Mutations in an antibody Fv designed against a Ferrovibrio monooxygenase family protein

The target is an antibiotic biosynthesis monooxygenase family protein from Ferrovibrio. Its site is a largely helical surface that mixes charged, polar and small nonpolar side chains, and the binder is an antibody Fv. All structures and binding outcomes described here are predictions from models of the complex, not measurements.

Target sequence: MIARIWQGWTTPDKVAAYRRHFTTSVQPHLQTLDGFRGCYLLESIGQRETAITAVTFWESLDAIKAFAGEDICRANVEDAAAAVLVRYNTTVEHHEVAVQAMPVQAAPVIPPPSTAG

Starting Fv: VH: QVQLQQSGPGLVKPSQTLSLTCGISGDSITSIIRFWNWLRQSPSRGLEWLGRTFYYQQWTNDYAVSMKSRITINPDTSRNQFSLQLNSVTPEDTAVYYCARGIRIYPGSKYTKDPVWGRGTLVTVSS VL: QSVLTQPPSASGTPGQRVTISCSGSSSSSSLAYLNWYQQVPGKPPKLLIYYKNIRASGVSDRFSGSKSGTSASLAISGLQSEDEADYYCEAWDVLRNELVFGGGTKLTVL

Backbone model:
Amino acid sequence: MIARIWQGWTTPDKVAAYRRHFTTSVQPHLQTLDGFRGCYLLESIGQRETAITAVTFWESLDAIKAFAGEDICRANVEDAAAAVLVRYNTTVEHHEVAVQAMPVQAAPVIPPPSTAG
Amino acid sequence: QVQLQQSGPGLVKPSQTLSLTCGISGDSITSIIRFWNWLRQSPSRGLEWLGRTFYYQQWTNDYAVSMKSRITINPDTSRNQFSLQLNSVTPEDTAVYYCARGIRIYPGSKYTKDPVWGRGTLVTVSS
Amino acid sequence: QSVLTQPPSASGTPGQRVTISCSGSSSSSSLAYLNWYQQVPGKPPKLLIYYKNIRASGVSDRFSGSKSGTSASLAISGLQSEDEADYYCEAWDVLRNELVFGGGTKLTVL
Repeated sequence: MIARIWQGWTTPDKVAAYRRHFTTSVQPHLQTLDGFRGCYLLESIGQRETAITAVTFWESLDAIKAFAGEDICRANVEDAAAAVLVRYNTTVEHHEVAVQAMPVQAAPVIPPPSTAG
Repeated sequence: QVQLQQSGPGLVKPSQTLSLTCGISGDSITSIIRFWNWLRQSPSRGLEWLGRTFYYQQWTNDYAVSMKSRITINPDTSRNQFSLQLNSVTPEDTAVYYCARGIRIYPGSKYTKDPVWGRGTLVTVSS
Repeated sequence: QSVLTQPPSASGTPGQRVTISCSGSSSSSSLAYLNWYQQVPGKPPKLLIYYKNIRASGVSDRFSGSKSGTSASLAISGLQSEDEADYYCEAWDVLRNELVFGGGTKLTVL
């Protein structure tokens, strides 16, 4: 699994507009792409400029091309995002996910099988 | 093929509520990357966007700033349709009203599709 | 007055190149996804150009779009009589969450 990491910066009065762009435009688009495996949108805490980090997960580098085009290292910043960012990285990094650890969740309650022999 | 079928009265008295409905065939109102729009057109003001409704994880409505105090757009998933209500109409609300499906278009996207328009409904606001 | 300003009319003769402008105001920096529509009388609008300069499916390469700053243009080369129509620019306002249209340009083919 590949993580694609991008960062941009906005102001307190525009961060909600960026978040809305992500949830109403970027997420639905990502959901239509084969090979997309999830994402996080991170907003920095306690800073004068809000750093926004988008982390998207993909099954392969080839799968990312459906989103980013042939040059996957180039950031594809839509007009709507650029309109509400003060600056942003023009390149993105890709990493293999070496370890993924999630909290242990309670198992679903599954009815016991019928006794039969 | 996707088709939009509009219905509603063509004559509304001033101060009343304009109500129109747009039925959808060949697509689902809950499909992602779709926007379900109402627009209108008059000779004096040209083409105006009124608002939209769309579904992703939850319903979202966006309304033109000039219309926010008077407009409601409601999806109806059981009937696969969406409605327009415009309150307190005046003769300046006389126009041809359109519903339209928009699809979010991205550069390089394989999901580029032309908007689909209803036929239009002339609504006259007159005493 | 529209946030997007178009000339109310334009004209040309067959074979000419015609350009239709679409200009934003100083507050138009929040506008995104600039599109162009053609409307033949009695029909709904048809998408010509989306995302500033990409032709919609089935649209002749005689149509092209460009945008620089708050100014955008639709160009029609090799003008034909069937190009006589109304032309609208359109954009999304990211801060106000609304779609805005230009006032429209009536193109006459002489």

Numbering is sequential along each chain. Binder residues carry the prefix VH or VL, and residues without a prefix belong to the target. Each variant is built on and compared with the parent sequence, meaning the best design up to that point.

Variant 1 combines VL S30G, VL A32N and VL W92F. In the parent sequence, VL A32 rests against D79 and A80, while VL S30 grazes A83 and VL W92 grazes R20. The variant scores far below the parent sequence. No reliable binding arrangement emerges, so contacts cannot explain the drop. Asparagine may crowd a space suited to alanine, or glycine may loosen CDR-L1, but neither is tested alone.

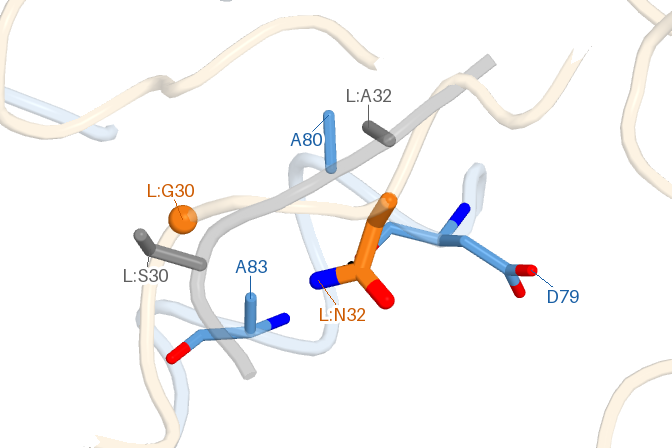
VL A32N and VL S30G near target D79, A80 and A83, with old side chains in gray, new ones in orange and target residues in blue. Each close-up shows one of several predicted models, with close polar atoms joined by dashes; only those that persist from model to model count as bonds in the text.

Variant 2 carries VH I33T, VH Y111Q and VL V94L. The original residues lie against P28, against T32, and across A80 and V84, respectively. Together the mutations are predicted to weaken binding. VL L94 keeps the same partners, but VH T33 only brushes T32, VH Q111 has no lasting contact, and VH Y106 leaves E78. Replacing nonpolar surface with smaller polar groups may cost packing around P28 and T32, although the leucine could also contribute.

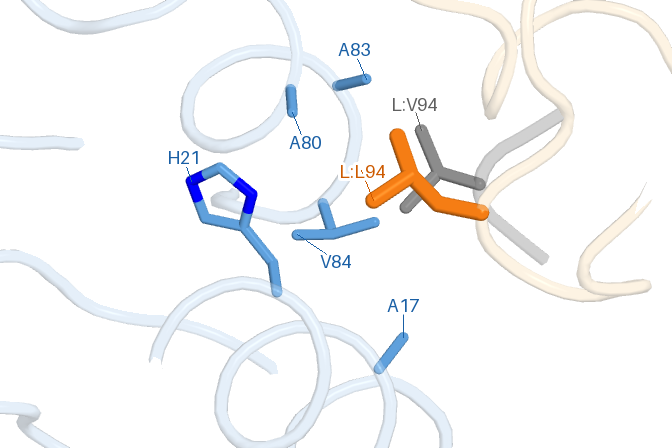
VL V94L with target A17, H21, A80, A83 and V84.

Variant 3 introduces VL Y33M, VL Y51N and VL L95R. VL Y33 hydrogen-bonds to E78, bonds through its backbone to D79, and covers A80. VL Y51 lies against D79 and bonds to its backbone, and VL L95 touches V84. This combination is computed to be unfavorable. Both tyrosine replacements retain only a glancing contact with D79, and VH Y106 loses its bond to the S25 backbone. A new salt bridge from VL R95 to D13 apparently cannot make up for the lost hold on E78 to A80.

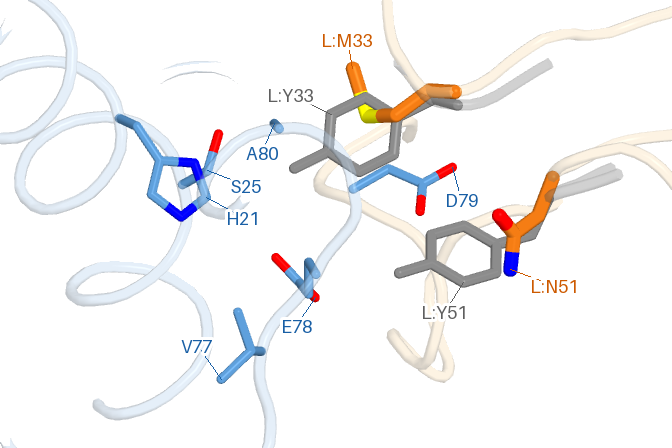
VL Y33M and VL Y51N around target E78, D79 and A80.

Variant 4 pairs VH I33V with VL N97F. The isoleucine contacts P28, and the asparagine lies along R20 and hydrogen-bonds to it. Predicted binding is essentially unchanged, and the parent sequence is kept. VL F97 trades the hydrogen bond for ring contact with R20 and T24, and VH R52 no longer sits near the like charge of R20. VH V33, however, leaves P28 and just reaches T32, so gains and losses may cancel.

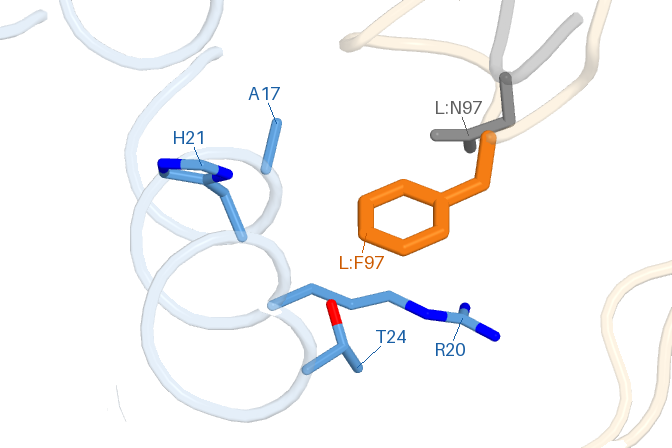
VL N97F beside target A17, R20, H21 and T24.

In variant 5, VH Y56H alters a ring that spans Q27, P28 and Q31, and VL S30A alters a marginal contact with A83. The variant scores about level with the parent sequence and is not adopted. VH H56 stays on P28 and bonds to the T24 backbone, while VL A30 still skims A83. VL Y51 loses its contacts with D79. The result suggests that the broad coverage of VH Y56 is replaceable.

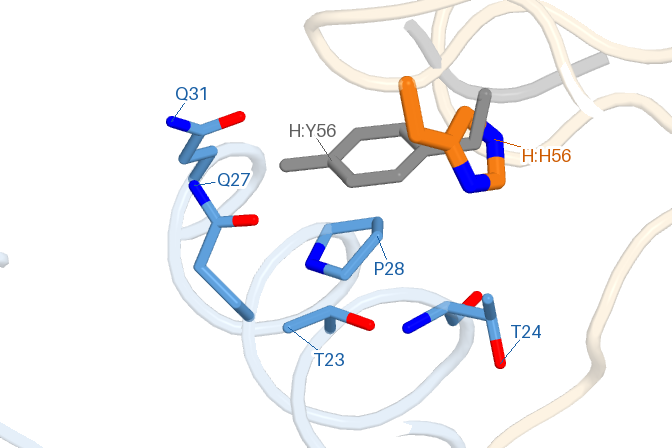
VH Y56H with target T24, Q27, P28 and Q31.

Variant 6 makes the mutations VH Y106L and VL W92F. The CDR-H3 tyrosine hydrogen-bonds to the side chain and backbone of S25 and leans on H29 and E78, whereas the tryptophan hardly reaches R20. This variant is expected to be a stronger binder and becomes the parent sequence. VH L106 gives up the tyrosine's bonds but fits against H29, F67 and E78, and VL F92 makes no persistent contact. VH F35 now meets T24, and the backbones of VL V94 and VL L95 bond to R20. R20 in turn loses both its salt bridge with VH D62 and its closeness to VH R52. Leucine plausibly suits the nonpolar surface at F67, although the two mutations are not separated.

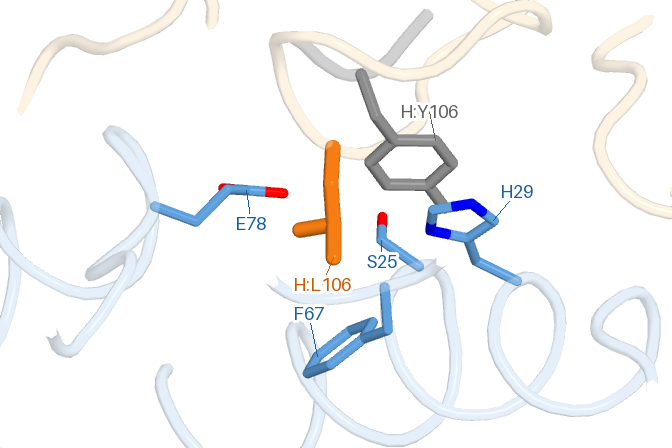
VH Y106L among target S25, H29, F67 and E78.

Variant 7 adds VH S109G, VL S30V and VL N97F. The serines lightly touch H29 and A83, respectively, and the asparagine rests on R20. The set is computed to be neutral and is not carried forward. VL F97 spreads over R20, H21 and T24, VL V30 grazes K14, A83 and V84, and VH G109 has no stable partner. The VH D62 salt bridge returns, but the CDR-L3 backbone bonds to R20 disappear, as does the contact of VH L106 with E78. One way of holding R20 seems to replace another of similar value.

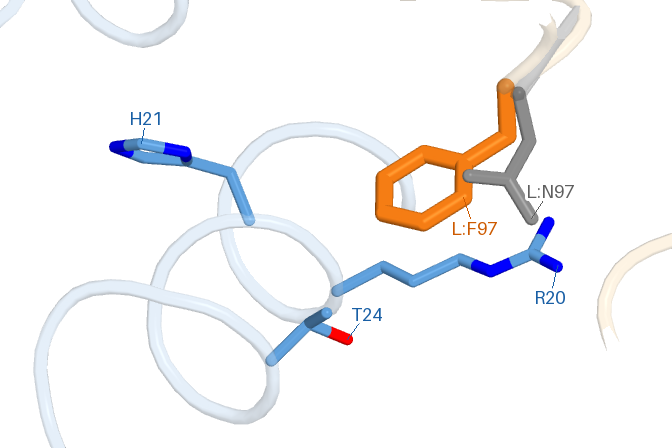
VL N97F with target R20, H21 and T24.

Variant 8 places acidic residues in CDR-L3 through VL L95E and VL N97D. In the parent sequence, VL L95 contacts K14 and V84 and bonds to R20 through its backbone, and VL N97 lies against R20. The pair is predicted to weaken binding. VL D97 forms a salt bridge with R20, but VL V94 loses its backbone bond there. VL E95 keeps K14 and R20, yet leaves V84 and sits near the negative D13. Repulsion and lost nonpolar contact probably outweigh the new charge pair.

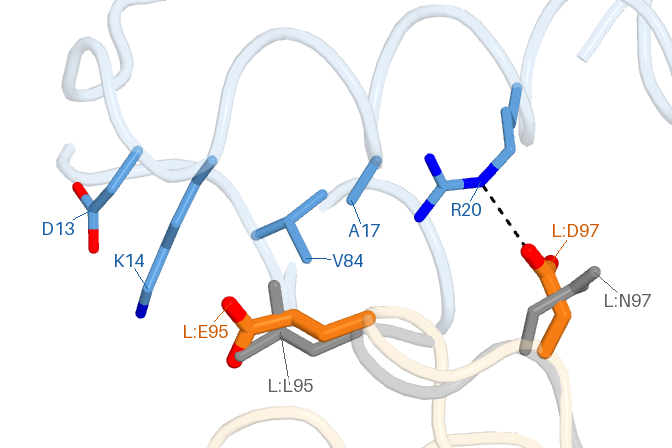
VL L95E and VL N97D near target D13, K14, R20 and V84.

Variant 9 contains VH S109G and VL N97F, changing the faint contact with H29 and the side chain resting on R20. It scores on a par with the parent sequence, which is retained. The phenylalanine again covers R20, H21 and T24, the VH D62 salt bridge again replaces the CDR-L3 backbone bonds, and VH L106 loses E78. Since variant 7 differs only by VL S30V, that valine appears to matter little in this background.

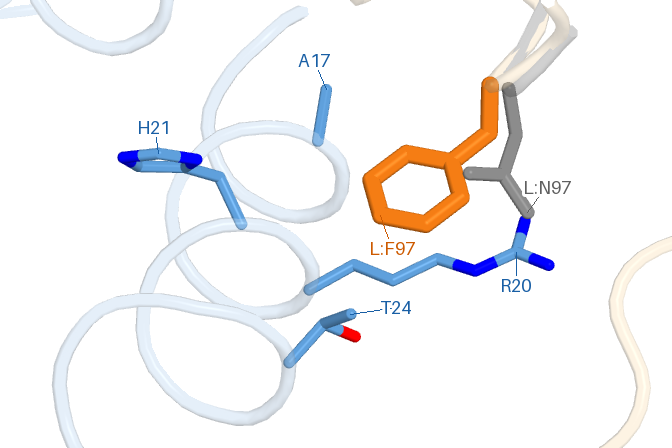
VL N97F shown against target A17, R20, H21 and T24.

Variant 10 brings together VH Y56N, VH P107A and VL N97F. Here VH Y56 hydrogen-bonds to Q27 and covers Q27, P28 and Q31, VH P107 touches E78, and VL N97 touches R20. The combination is computed to be favorable, and all three mutations enter the parent sequence. VH N56 keeps only the bond to Q27, VH A107 makes no lasting contact, and VL F97 spans R20, H21 and T24, with the same exchange of bonds at R20 as in variant 9. VH R104 gains a bond from its backbone to S25 and settles against P28, which VH I33 leaves. Because earlier variants with VL N97F are neutral, the gain probably involves one or both VH mutations, perhaps by letting CDR-H3 sit better on the helix.

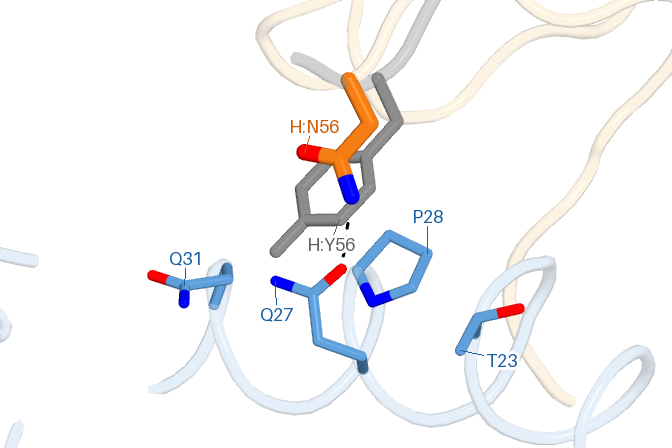
VH Y56N beside target T23, Q27, P28 and Q31.

Variant 11 consists of VH I32L, VH F35Y and VH S109G. VH I32 skims P28, Q31 and T32, VH F35 lies on T24, and VH S109 brushes H29. No appreciable change in binding is predicted, and the parent sequence stands. VH L32 sits more firmly on T32, VH Y35 bonds to the T24 backbone, and VH G109 has no regular contact. These gains may be offset in CDR-H3, where VH R104 loses P28 and VH I105 loses H29.

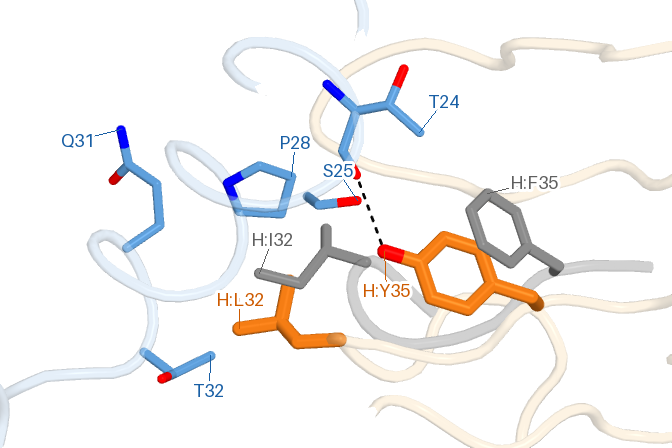
VH I32L and VH F35Y with target T24, S25, P28, Q31 and T32.

Variant 12 couples VH F35Y, at the ring touching T24, with VH Q57N, at a position without a consistent target partner. A weaker binder is expected. VH Y35 hydrogen-bonds to S25 and the T24 backbone, while VH N57 remains unengaged. The contacts do not explain the decline. Burying a hydroxyl may cost as much as its bonds return, and the shorter side chain at VH 57 could affect CDR-H2 indirectly.

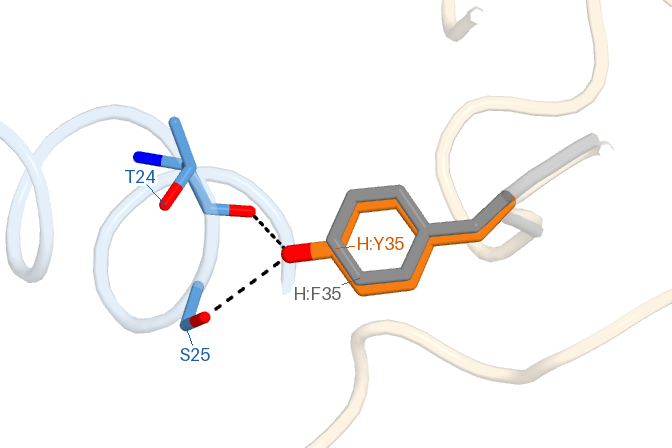
VH F35Y next to target T24 and S25.

Variant 13 has VH I32L and VL S30V. Both original residues make only slight contacts, the isoleucine with P28, Q31 and T32 and the serine with A83. It scores below the parent sequence. VH L32 presses on Q31 and T32, and VL V30 on A83, but VH Y111 loses T32, VL L95 loses K14, and the VH R104 backbone releases S25. Each mutation also occurs in a neutral variant, so the cost may depend on context, with closer contact at both edges disturbing residues between them.

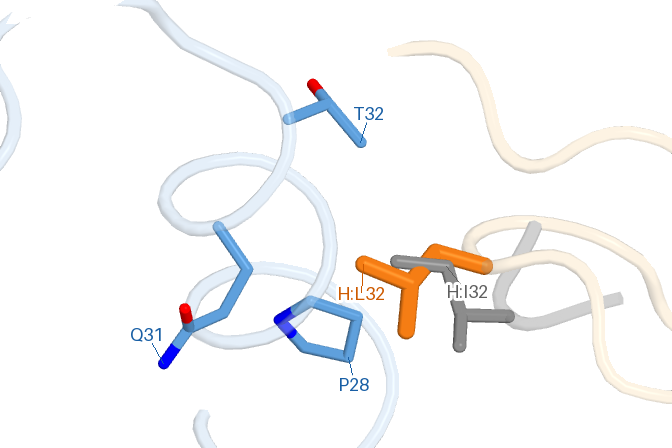
VH I32L near target P28, Q31 and T32.

Variant 14 combines VH I33R, VL V94L and VL L95V. VH I33 now only grazes T32, while VL V94 contacts A80 and V84, and VL L95 contacts K14 and V84. These mutations are predicted to weaken binding severely. The modeled complex is too uncertain for contacts to be assigned. Reshaping the nonpolar pair over V84 and adding a long, charged side chain to CDR-H1 are both possible causes.

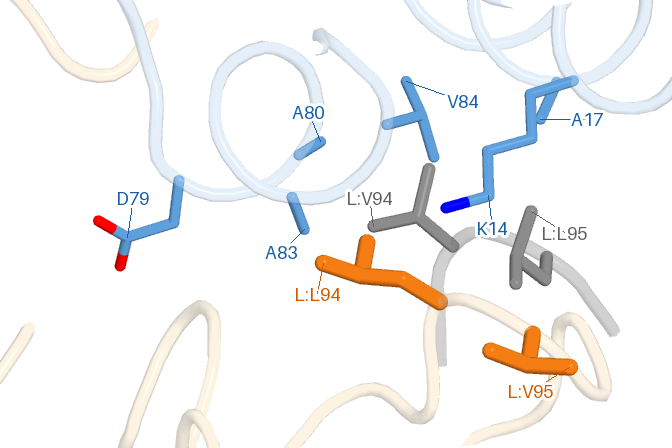
VL V94L and VL L95V with target K14, A17, A80, A83 and V84.

The best design overall is variant 10, which differs from the start by VH Y56N, VH Y106L, VH P107A, VL W92F and VL N97F. It is expected to be a stronger binder than the starting Fv, and its interface is modeled with confidence.

Final Fv: VH: QVQLQQSGPGLVKPSQTLSLTCGISGDSITSIIRFWNWLRQSPSRGLEWLGRTFYNQQWTNDYAVSMKSRITINPDTSRNQFSLQLNSVTPEDTAVYYCARGIRILAGSKYTKDPVWGRGTLVTVSS VL: QSVLTQPPSASGTPGQRVTISCSGSSSSSSLAYLNWYQQVPGKPPKLLIYYKNIRASGVSDRFSGSKSGTSASLAISGLQSEDEADYYCEAFDVLRFELVFGGGTKLTVL

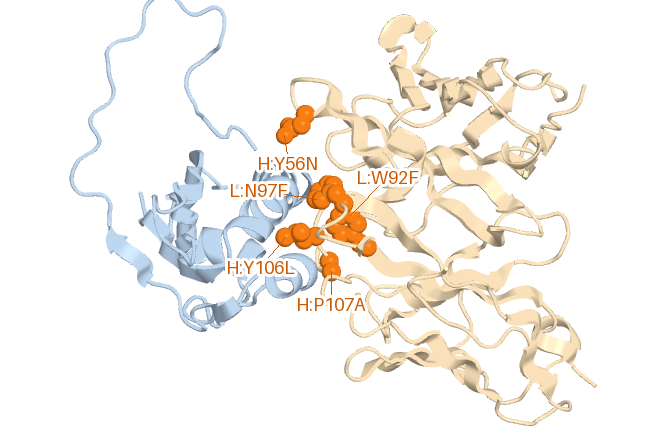
The final complex, with the target in pale blue, the binder in pale orange and side chains that differ from the start as orange spheres.

The predictions favor a binder that covers both the helix from R20 to T32 and the segment from E78 to V84, although grouped mutations make each positional preference an inference. Along the helix, they favor leucine at VH 106 against S25 and H29, supported by VH R104 and VH I105 around P28 and VH Y111 on T32. Phenylalanines at VH 35, VH 54 and VL 97 surround T24, a small polar residue at VH 56 suffices to bond to Q27, and VH D62 pairs with R20. On the other segment, they favor keeping the small VL A32, the hydrogen-bonding ring of VL Y33, and the aliphatic VL V94 and VL L95 over V84. They disfavor combinations that put either charge at VL 95, enlarge VL 94 or remove the tyrosine at VL 33 or VH 111, and they give little reason to add hydrogen bonds, salt bridges or peripheral bulk at the expense of existing packing.